Scientist: An aspartate flanked by two isoleucines stands out in the tail of our target, subunit F of the A1AO H+ ATPase from Thermoplasmatales. The binder is an antibody Fv.

Target: MNNICVIGERELITGFKLIGIGDAFEFKDKNDVLRIFNAKKYKYIFLSQSTERYFNENELNILKSSIDPLVIFVPMPGISEEESVFELAKRILGIDIGD

Starting design: VH: QVQLQQSGADLVRPGASVKLSCTASGFSISSSLFHWVKQRPEQGLEWIGRIVLKFDIFKYAPKFQDKATLTADTSSNTAYLQLSSLTSEDTAVYYCGRLWSPKSWGQGTTLTVSS VL: DIVMTQSQKLMSTSVGDRVSITCKASQIDDDTVAWYQQKPGQSPKPLIYLASNRHTGVPDRFTGSGSGTDFTLTINNVQSDDLADYFCLQLGPGTATFGAGTKLELK

The predicted pose of the binder on its target:
């Protein structure tokens, strides 16, 4: 069941792919996000918080207020911080994929 | 301590079905990524499928799509591999585990299909 | 589905040598390749994840490399304890596929 998609950095999408979520897209353009959102294909869209700066206030209000799909903005570590794919899966999805 | 305990060796007849078990301790299967792997002598390792209960994800290798069924029981913290229409090709050791962790592989269950 | 080809089924080497075991994916991969070691009578042991990352407790003489379709496990300063089968695995969001394995033996 393809209820979930993820859009963001390579590290974020890799974590989702490893647990079996194939609708995982590297962020390139805000219009791709809006197209996916408006298609109403997914129940949950996990979107990297770093993408917020590309949307205007009206677009952000639409994304943040939506309940179907529910858009979840995911904080990612800064450049000087490290997070393994195992830690990311636990933090974002609550899934233990091993060490 | 994380541990996976698999059911004991089983001897079954062709055409039957069998259900192999894998019980976790030290972590919850409801929030884990689980895999099943088949190994025949000199045939190497074959990935059967994965289960992620939290997201209702069940993925199977095409070879096992009509052979294997992955289920789980969260109340007993146990994952199951059901194999149907058994043939001699199903004679193998079956492993369960969280593939990425050295300490999260079960000991293996030997299944023998013989008339 | 991705096919993982390990072209060498058997490799003979000596203690102290450097050995490279290769694995070729049938399609370009997102570096989700892992390497496993299996000794007789034992469960497989993970060595490398995401093409180049060593698992905890794996000696630094084991090195994973490669990207795209070509992946390599290199064992520097081979020890007698390294006698085992070695498998690559591509672990994607859909399915996963093991290579057929490479047996490493000492001369």
């Amino acid at each position: 069941m393809n209820n979930i998609c993820v859009i963001g950095e390579r590290e974020l999408i890799t974590g989702f792919k490893l647990i079996g979520i194939g609708d995982a897209f590297e962020f390139k353009d805000k219009n791709d996000v809006l197209r996916i959102f408006n298609a109403k294909k997914y129940k949950y869209i996990f979107l990297s918080q770093s993408t917020e700066r590309y949307f205007n206030e009206n677009e952000l209000n639409i994304l943040k207020s939506s309940i179907d799909p529910l858009v979840i903005f995911v904080p990612m570590p800064g450049i000087s911080e490290e997070e393994s794919v195992f830690e990311l899966a636990k933090r974002i999805l609550g899934i233990d994929i091993g060490d | 301590q994380v541990q996976l305990q698999q059911s004991g060796a089983d001897l079954v007849r062709p055409g039957a079905s069998v259900k192999l078990s894998c019980t976790a301790s030290g972590f919850s299967i409801s929030s884990s990524l689980f895999h099943w792997v088949k190994q025949r002598p000199e045939q190497g390792l074959e990935w059967i499928g994965r289960i992620v209960l939290k997201f209702d994800i069940f993925k199977y290798a095409p070879k096992f799509q009509d052979k294997a069924t992955l289920t789980a029981d969260t109340s007993s913290n146990t994952a199951y591999l059901q194999l149907s229409s058994l043939t001699s090709e199903d004679t193998a050791v079956y492993y369960c585990g969280r593939l990425w962790s050295p300490k999260s592989w079960g000991q293996g269950t030997t299944l023998t299909v013989s008339s | 589905d991705i096919v993982m080809t390990q072209s060498q089924k058997l490799m003979s080497t000596s203690v102290g040598d450097r050995v490279s075991i290769t694995c070729k994916a049938s399609q370009i991969d997102d570096d989700t390749v892992a390497w496993y070691q299996q000794k007789p009578g034992q469960s497989p042991k993970p060595l490398i994840y995401l093409a180049s990352n060593r698992h905890t407790g794996v000696p630094d003489r084991f090195t994973g490399s490669g990207s795209g379709t070509d992946f390599t496990l290199t064992i520097n300063n081979v020890q007698s304890d390294d006698l085992a089968d070695y498998f690559c695995l591509q672990l994607g969001p859909g399915t996963a596929t093991f290579g057929a394995g490479t047996k490493l033996e000492l001369k």

How do they meet?

Colleague: Every structure and outcome here is computed, not measured. Numbering is sequential along each chain; H: and L: mark the binder's heavy and light chains, and unprefixed residues are the target's. That aspartate, Asp96, forms a salt bridge with H:Arg98. The heavy chain also covers Ile19, Ile95 and Ile97, while the light chain meets the helix bearing Thr14, Lys17 and Leu18.

Scientist: Call the best design so far the reference. The first round tries L:L50Y, where the CDR-L2 leucine rests against Thr14 and Val85. Which is predicted to bind more tightly, variant or reference?

Colleague: The prediction favors the reference. Tyrosine keeps both contacts and adds Leu18, so the contacts don't explain the decline.

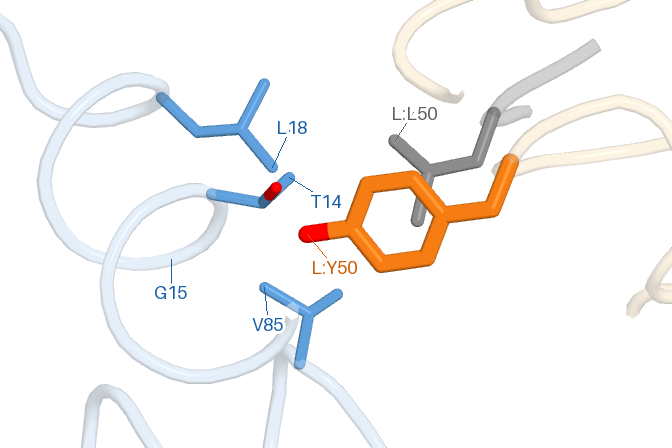
L:L50Y beside Thr14, Leu18 and Val85, with the old side chain gray, the new one orange and target residues blue. The close-ups each come from a single predicted structure, whose polar contacts are dashed; a bond that most other predictions lack is treated as absent in the text.

Scientist: H:Ser101 in CDR-H3 lies against Gly98. Should I expect H:S101E to boost binding?

Colleague: No, expect a decline. The glutamate lands near Asp99, and the two negative charges probably repel.

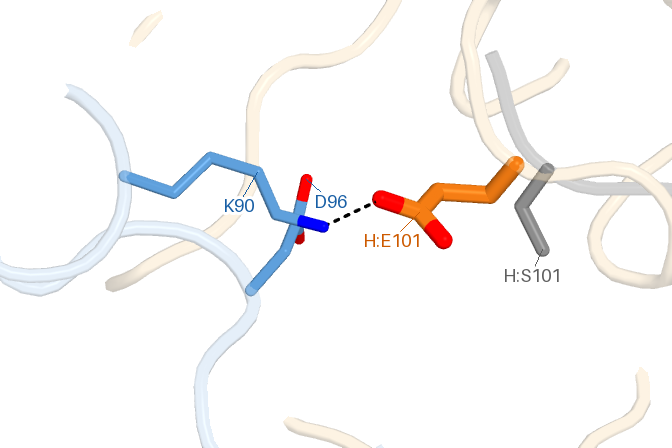
H:S101E near Lys90 and Asp96, with the old binder laid onto the new pose.

Scientist: H:Val52 in CDR-H2 touches Ile19 and Ile95. Which way is H:V52F predicted to shift affinity?

Colleague: Downward; predicted affinity drops sharply. No reliable binding arrangement emerges. Perhaps the ring is too large for the space beside those isoleucines.

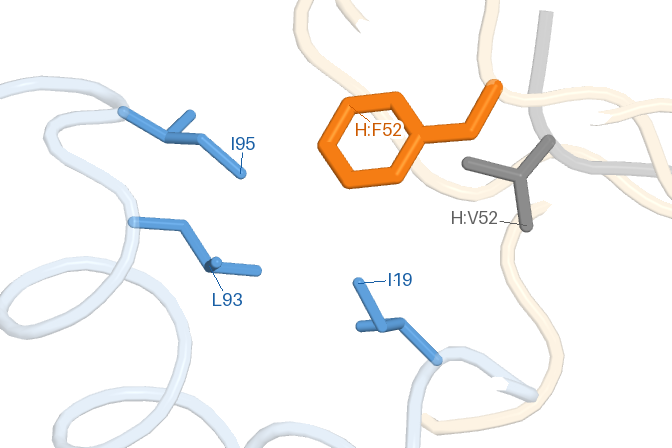
H:V52F with Ile19, Leu93 and Ile95.

Scientist: L:Pro93 in CDR-L3 meets Lys17, Gly20 and Gly22. Would L:P93A be expected to bind less well than the reference?

Colleague: No, comparable binding is expected. Alanine makes no consistent target contact, suggesting the proline's contacts are dispensable. The reference keeps proline.

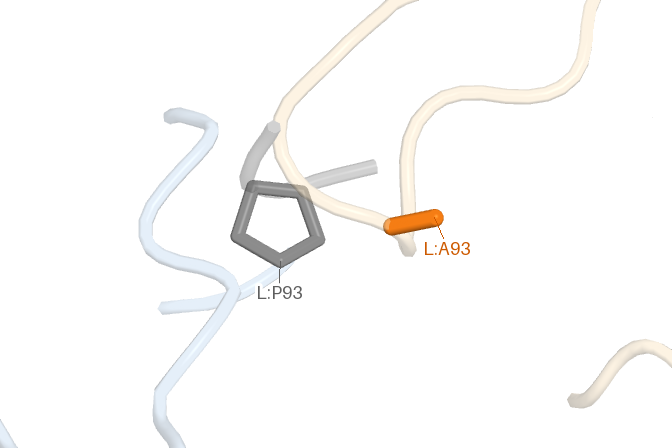
L:P93A, with the old binder laid onto the new pose and no target residue near enough to draw.

Scientist: H:Leu33 in CDR-H1 contacts Ile19 and Ile97, and shares a backbone hydrogen bond with Asp96. Is H:L33K predicted to bind more strongly?

Colleague: No, predicted binding is far weaker, and the binder cannot be placed with confidence. Burying a charge against two isoleucines is probably costly.

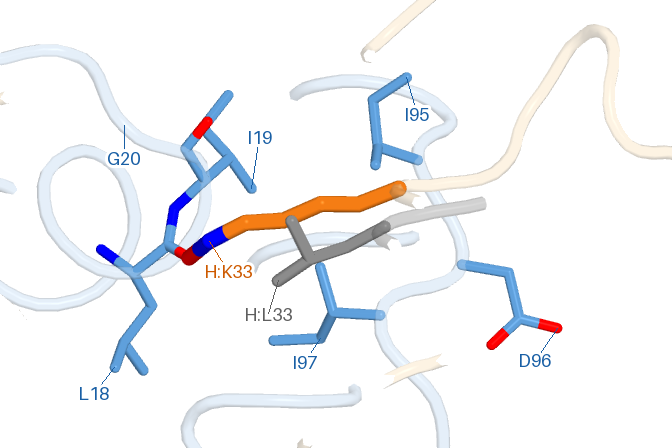
H:L33K among Ile19, Ile95, Asp96 and Ile97.

Scientist: H:Ile57 in CDR-H2 only grazes Ile19, Gly20 and Ile21. Compare H:I57W with the reference: which is predicted to bind more tightly?

Colleague: Neither; they look equivalent in the prediction, so isoleucine stays. Tryptophan reaches Ile4, Ile21 and Leu93, and two hydrogen bonds to the target's backbone appear elsewhere. But H:Phe55 loses Ile4 and Ile19, and H:Lys54 no longer rests against Ile95, so gains and losses may cancel.

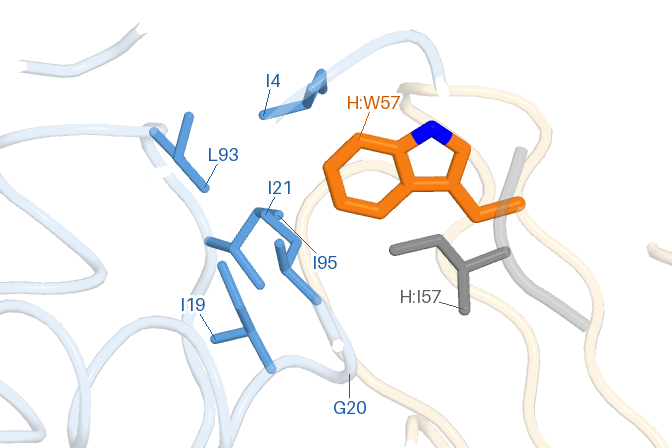
H:I57W with Ile4, Ile19, Ile21 and Leu93.

Scientist: H:Trp100 in CDR-H3 leans on Leu18 and Phe86. Should I expect H:W100F to boost binding?

Colleague: Yes, a large boost is predicted, and this becomes the reference. Phenylalanine keeps Phe86, though not Leu18 in this model. H:Ile57 settles against Ile19, while H:Ser101 eases off Gly98. The smaller ring may preserve aromatic packing while letting the loops seat better.

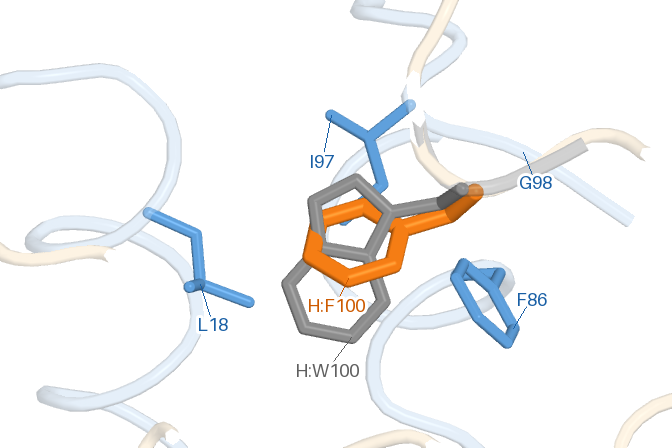
H:W100F beside Leu18, Phe86, Ile97 and Gly98.

Scientist: H:Ser31 in CDR-H1 shares a backbone hydrogen bond with Asp96. With H:W100F carried forward, which way is H:S31N predicted to shift affinity?

Colleague: Neither direction; predicted affinity is about unchanged, and serine stays. Asparagine makes the same bond, which uses no side-chain atoms and so probably tolerates the swap.

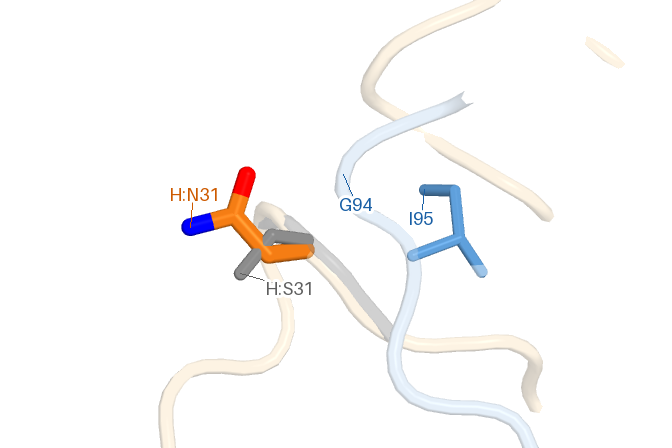
H:S31N near Gly94 and Ile95.

Scientist: H:R98Y replaces the CDR-H3 arginine paired with Asp96. Would this variant be expected to bind less well?

Colleague: Yes, it is predicted to bind much less well. Tyrosine touches Phe86 and Ile97, but the salt bridge goes, as does H:Leu33's backbone bond to Asp96. H:Val52 and H:Phe55 also lose Ile19. Extra packing apparently cannot replace the charge pair.

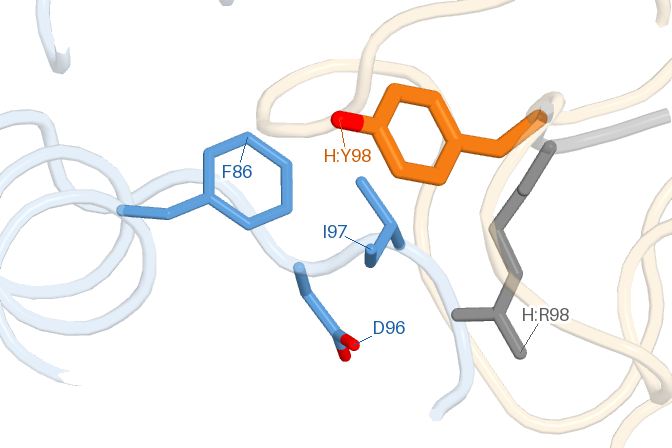
H:R98Y with Phe86, Asp96 and Ile97.

Scientist: H:Ser101 now just brushes Gly98 and Asp99. Is H:S101Q predicted to bind more strongly?

Colleague: No, it is predicted to bind more weakly, although glutamine hydrogen-bonds to Asp96 and the Gly98 backbone. Those contacts don't explain the loss. Since neutral glutamine also falls behind, length may matter here as well as glutamate's charge.

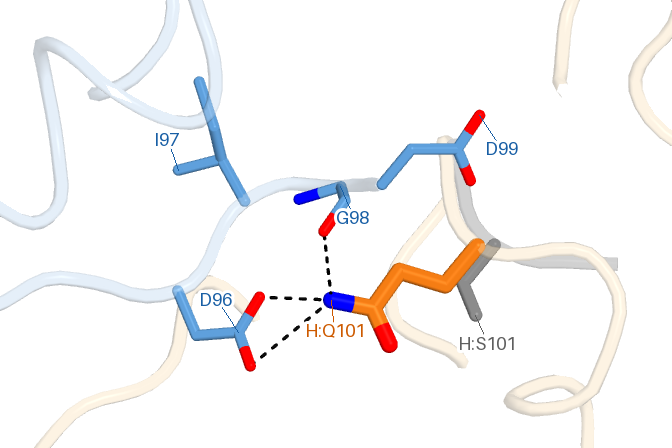
H:S101Q beside Asp96, Ile97, Gly98 and Asp99.

Scientist: H:V52I adds one carbon to the valine lying against Ile19 and Ile95. Predict the direction of the affinity shift.

Colleague: Downward; a steep drop is expected. Isoleucine keeps both contacts, but H:Phe55 and H:Ile57 lose Ile19, and H:Ile57 also loses Gly20. Together with the phenylalanine result, this suggests there is no room for extra bulk.

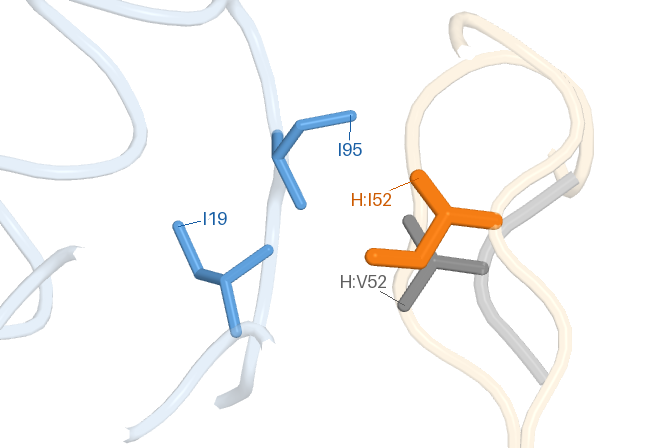
H:V52I with Ile19 and Ile95.

Scientist: L:P93R replaces the proline against Lys17, Gly20 and Gly22. Would it be expected to bind less well than the reference?

Colleague: Yes, predicted binding is far weaker. Arginine finds no stable partner, and H:Val52, H:Phe55 and H:Ile57 all lose Ile19. Since alanine is tolerated, the likely trouble is added size or charge rather than the missing proline.

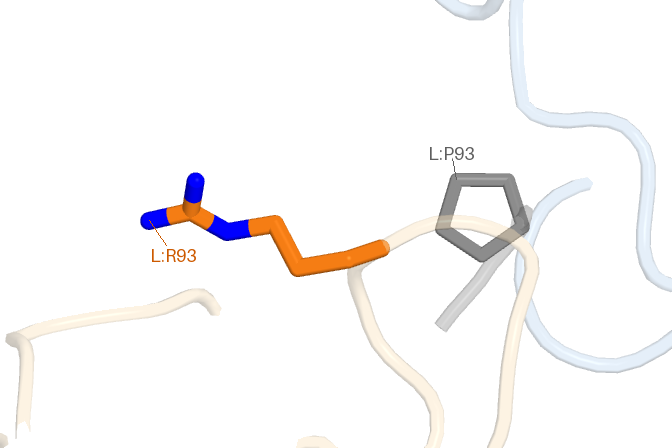
L:P93R, with the old binder overlaid on the new pose and no target residue within drawing range.

Scientist: L:P93E puts the opposite charge in place of that same proline, by Lys17 and the glycines. Is it predicted to bind more strongly?

Colleague: No, modelled binding is weaker. Glutamate makes no lasting contact, even with Lys17, and the same Ile19 contacts vanish. A long side chain of either charge seems to unsettle the interface.

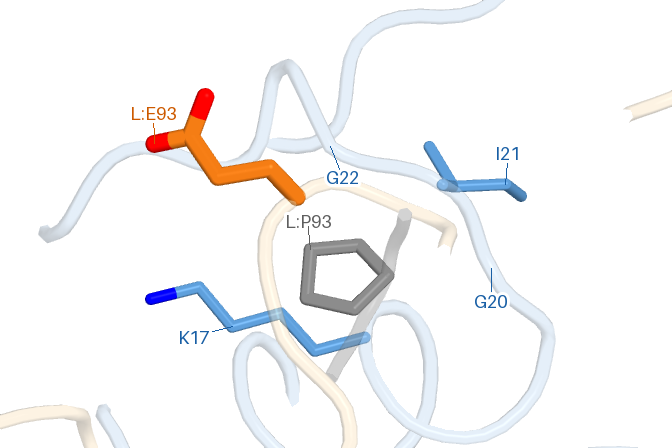
L:P93E near Lys17, Gly20, Ile21 and Gly22.

Scientist: H:S101P replaces the serine that skims Gly98 and Asp99. Which is expected to bind more tightly, this variant or the reference?

Colleague: The reference, by a wide predicted margin. Proline only brushes Phe86. Neighbouring H:Leu99 now meets Asp96, Ile97 and Gly98, while contacts with Gly20 and Val85 are lost elsewhere. Proline may reshape the loop; all three mutations here fit a preference for a small residue that leaves the backbone free.

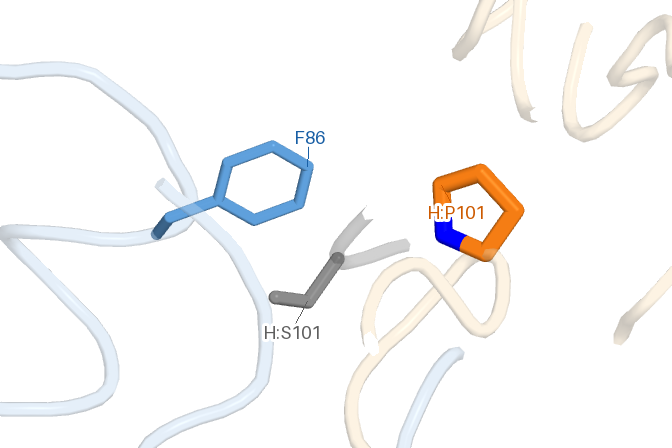
H:S101P near Phe86, with the old binder laid onto the new pose.

Scientist: H:Phe55 in CDR-H2 spans Ile4, Ile19, Leu93 and Ile95. Should I expect H:F55L to boost binding?

Colleague: Yes, a boost is predicted, and the mutation joins the reference. Leucine keeps only Ile95. L:Thr32 gains Leu18, but H:Val52 and H:Ile57 lose Ile19. The contacts don't explain the gain, though a smaller hydrophobic side chain may fit more easily.

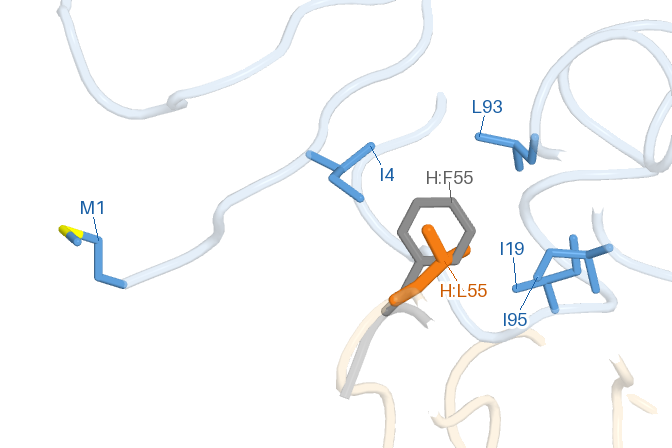
H:F55L among Ile4, Ile19, Leu93 and Ile95.

Scientist: L:Leu91 in CDR-L3 sits against Leu18. Would L:L91V be expected to bind less well?

Colleague: No, comparable binding is expected, and leucine stays. Valine still reaches Leu18, which may be all this position needs. Elsewhere, L:His55 gains contacts with Phe86 and Asp99, while H:Arg50 loses its hydrogen bond to the Leu18 backbone.

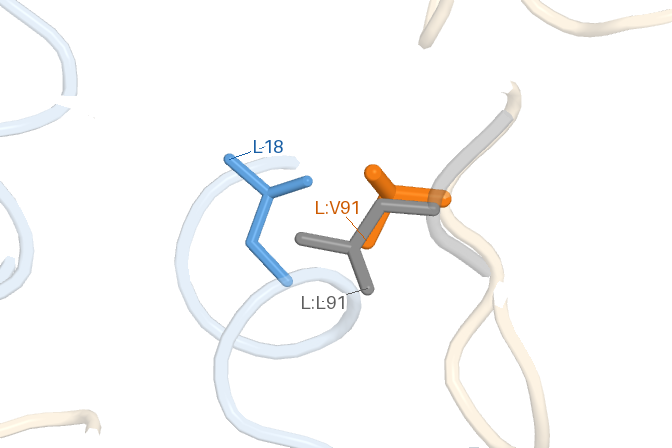
L:L91V beside Leu18.

Scientist: Which design comes out best overall?

Colleague: The one carrying H:W100F/H:F55L. It is predicted to bind far better than the start, with a confidently modelled interface in which H:Phe100 touches both Leu18 and Phe86 and shares a backbone hydrogen bond with Asp99.

Final design: VH: QVQLQQSGADLVRPGASVKLSCTASGFSISSSLFHWVKQRPEQGLEWIGRIVLKLDIFKYAPKFQDKATLTADTSSNTAYLQLSSLTSEDTAVYYCGRLFSPKSWGQGTTLTVSS VL: DIVMTQSQKLMSTSVGDRVSITCKASQIDDDTVAWYQQKPGQSPKPLIYLASNRHTGVPDRFTGSGSGTDFTLTINNVQSDDLADYFCLQLGPGTATFGAGTKLELK

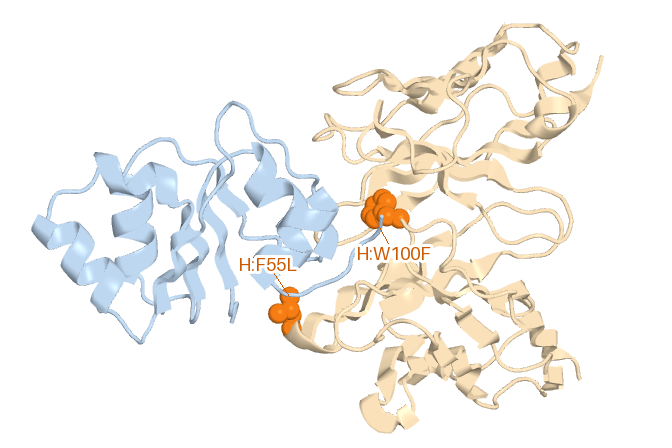
The whole final complex, with the target pale blue, the binder pale orange and the H:W100F/H:F55L side chains as orange spheres.

Scientist: So what does this target want from a binder?

Colleague: The predictions favor holding Asp96 with a salt bridge from H:Arg98 and backbone bonds from H:Ser31 and H:Leu33. Around it, they favor hydrophobic side chains of restrained size: H:Leu33 against Ile19 and Ile97, H:Val52 and H:Leu55 against Ile95, and phenylalanine over tryptophan at H:100, against Phe86. On the light chain, leucine suits L:50, and either leucine or valine covers Leu18 from L:91. L:Asp30 pairs with Lys17, though no round tests its importance.

They disfavor added bulk at H:52, lysine at H:33, tyrosine at H:98 or L:50, long charged residues at L:93, and longer side chains or proline in place of H:Ser101. Fit appears to matter more than extra contacts: both predicted gains come from making a hydrophobic side chain smaller.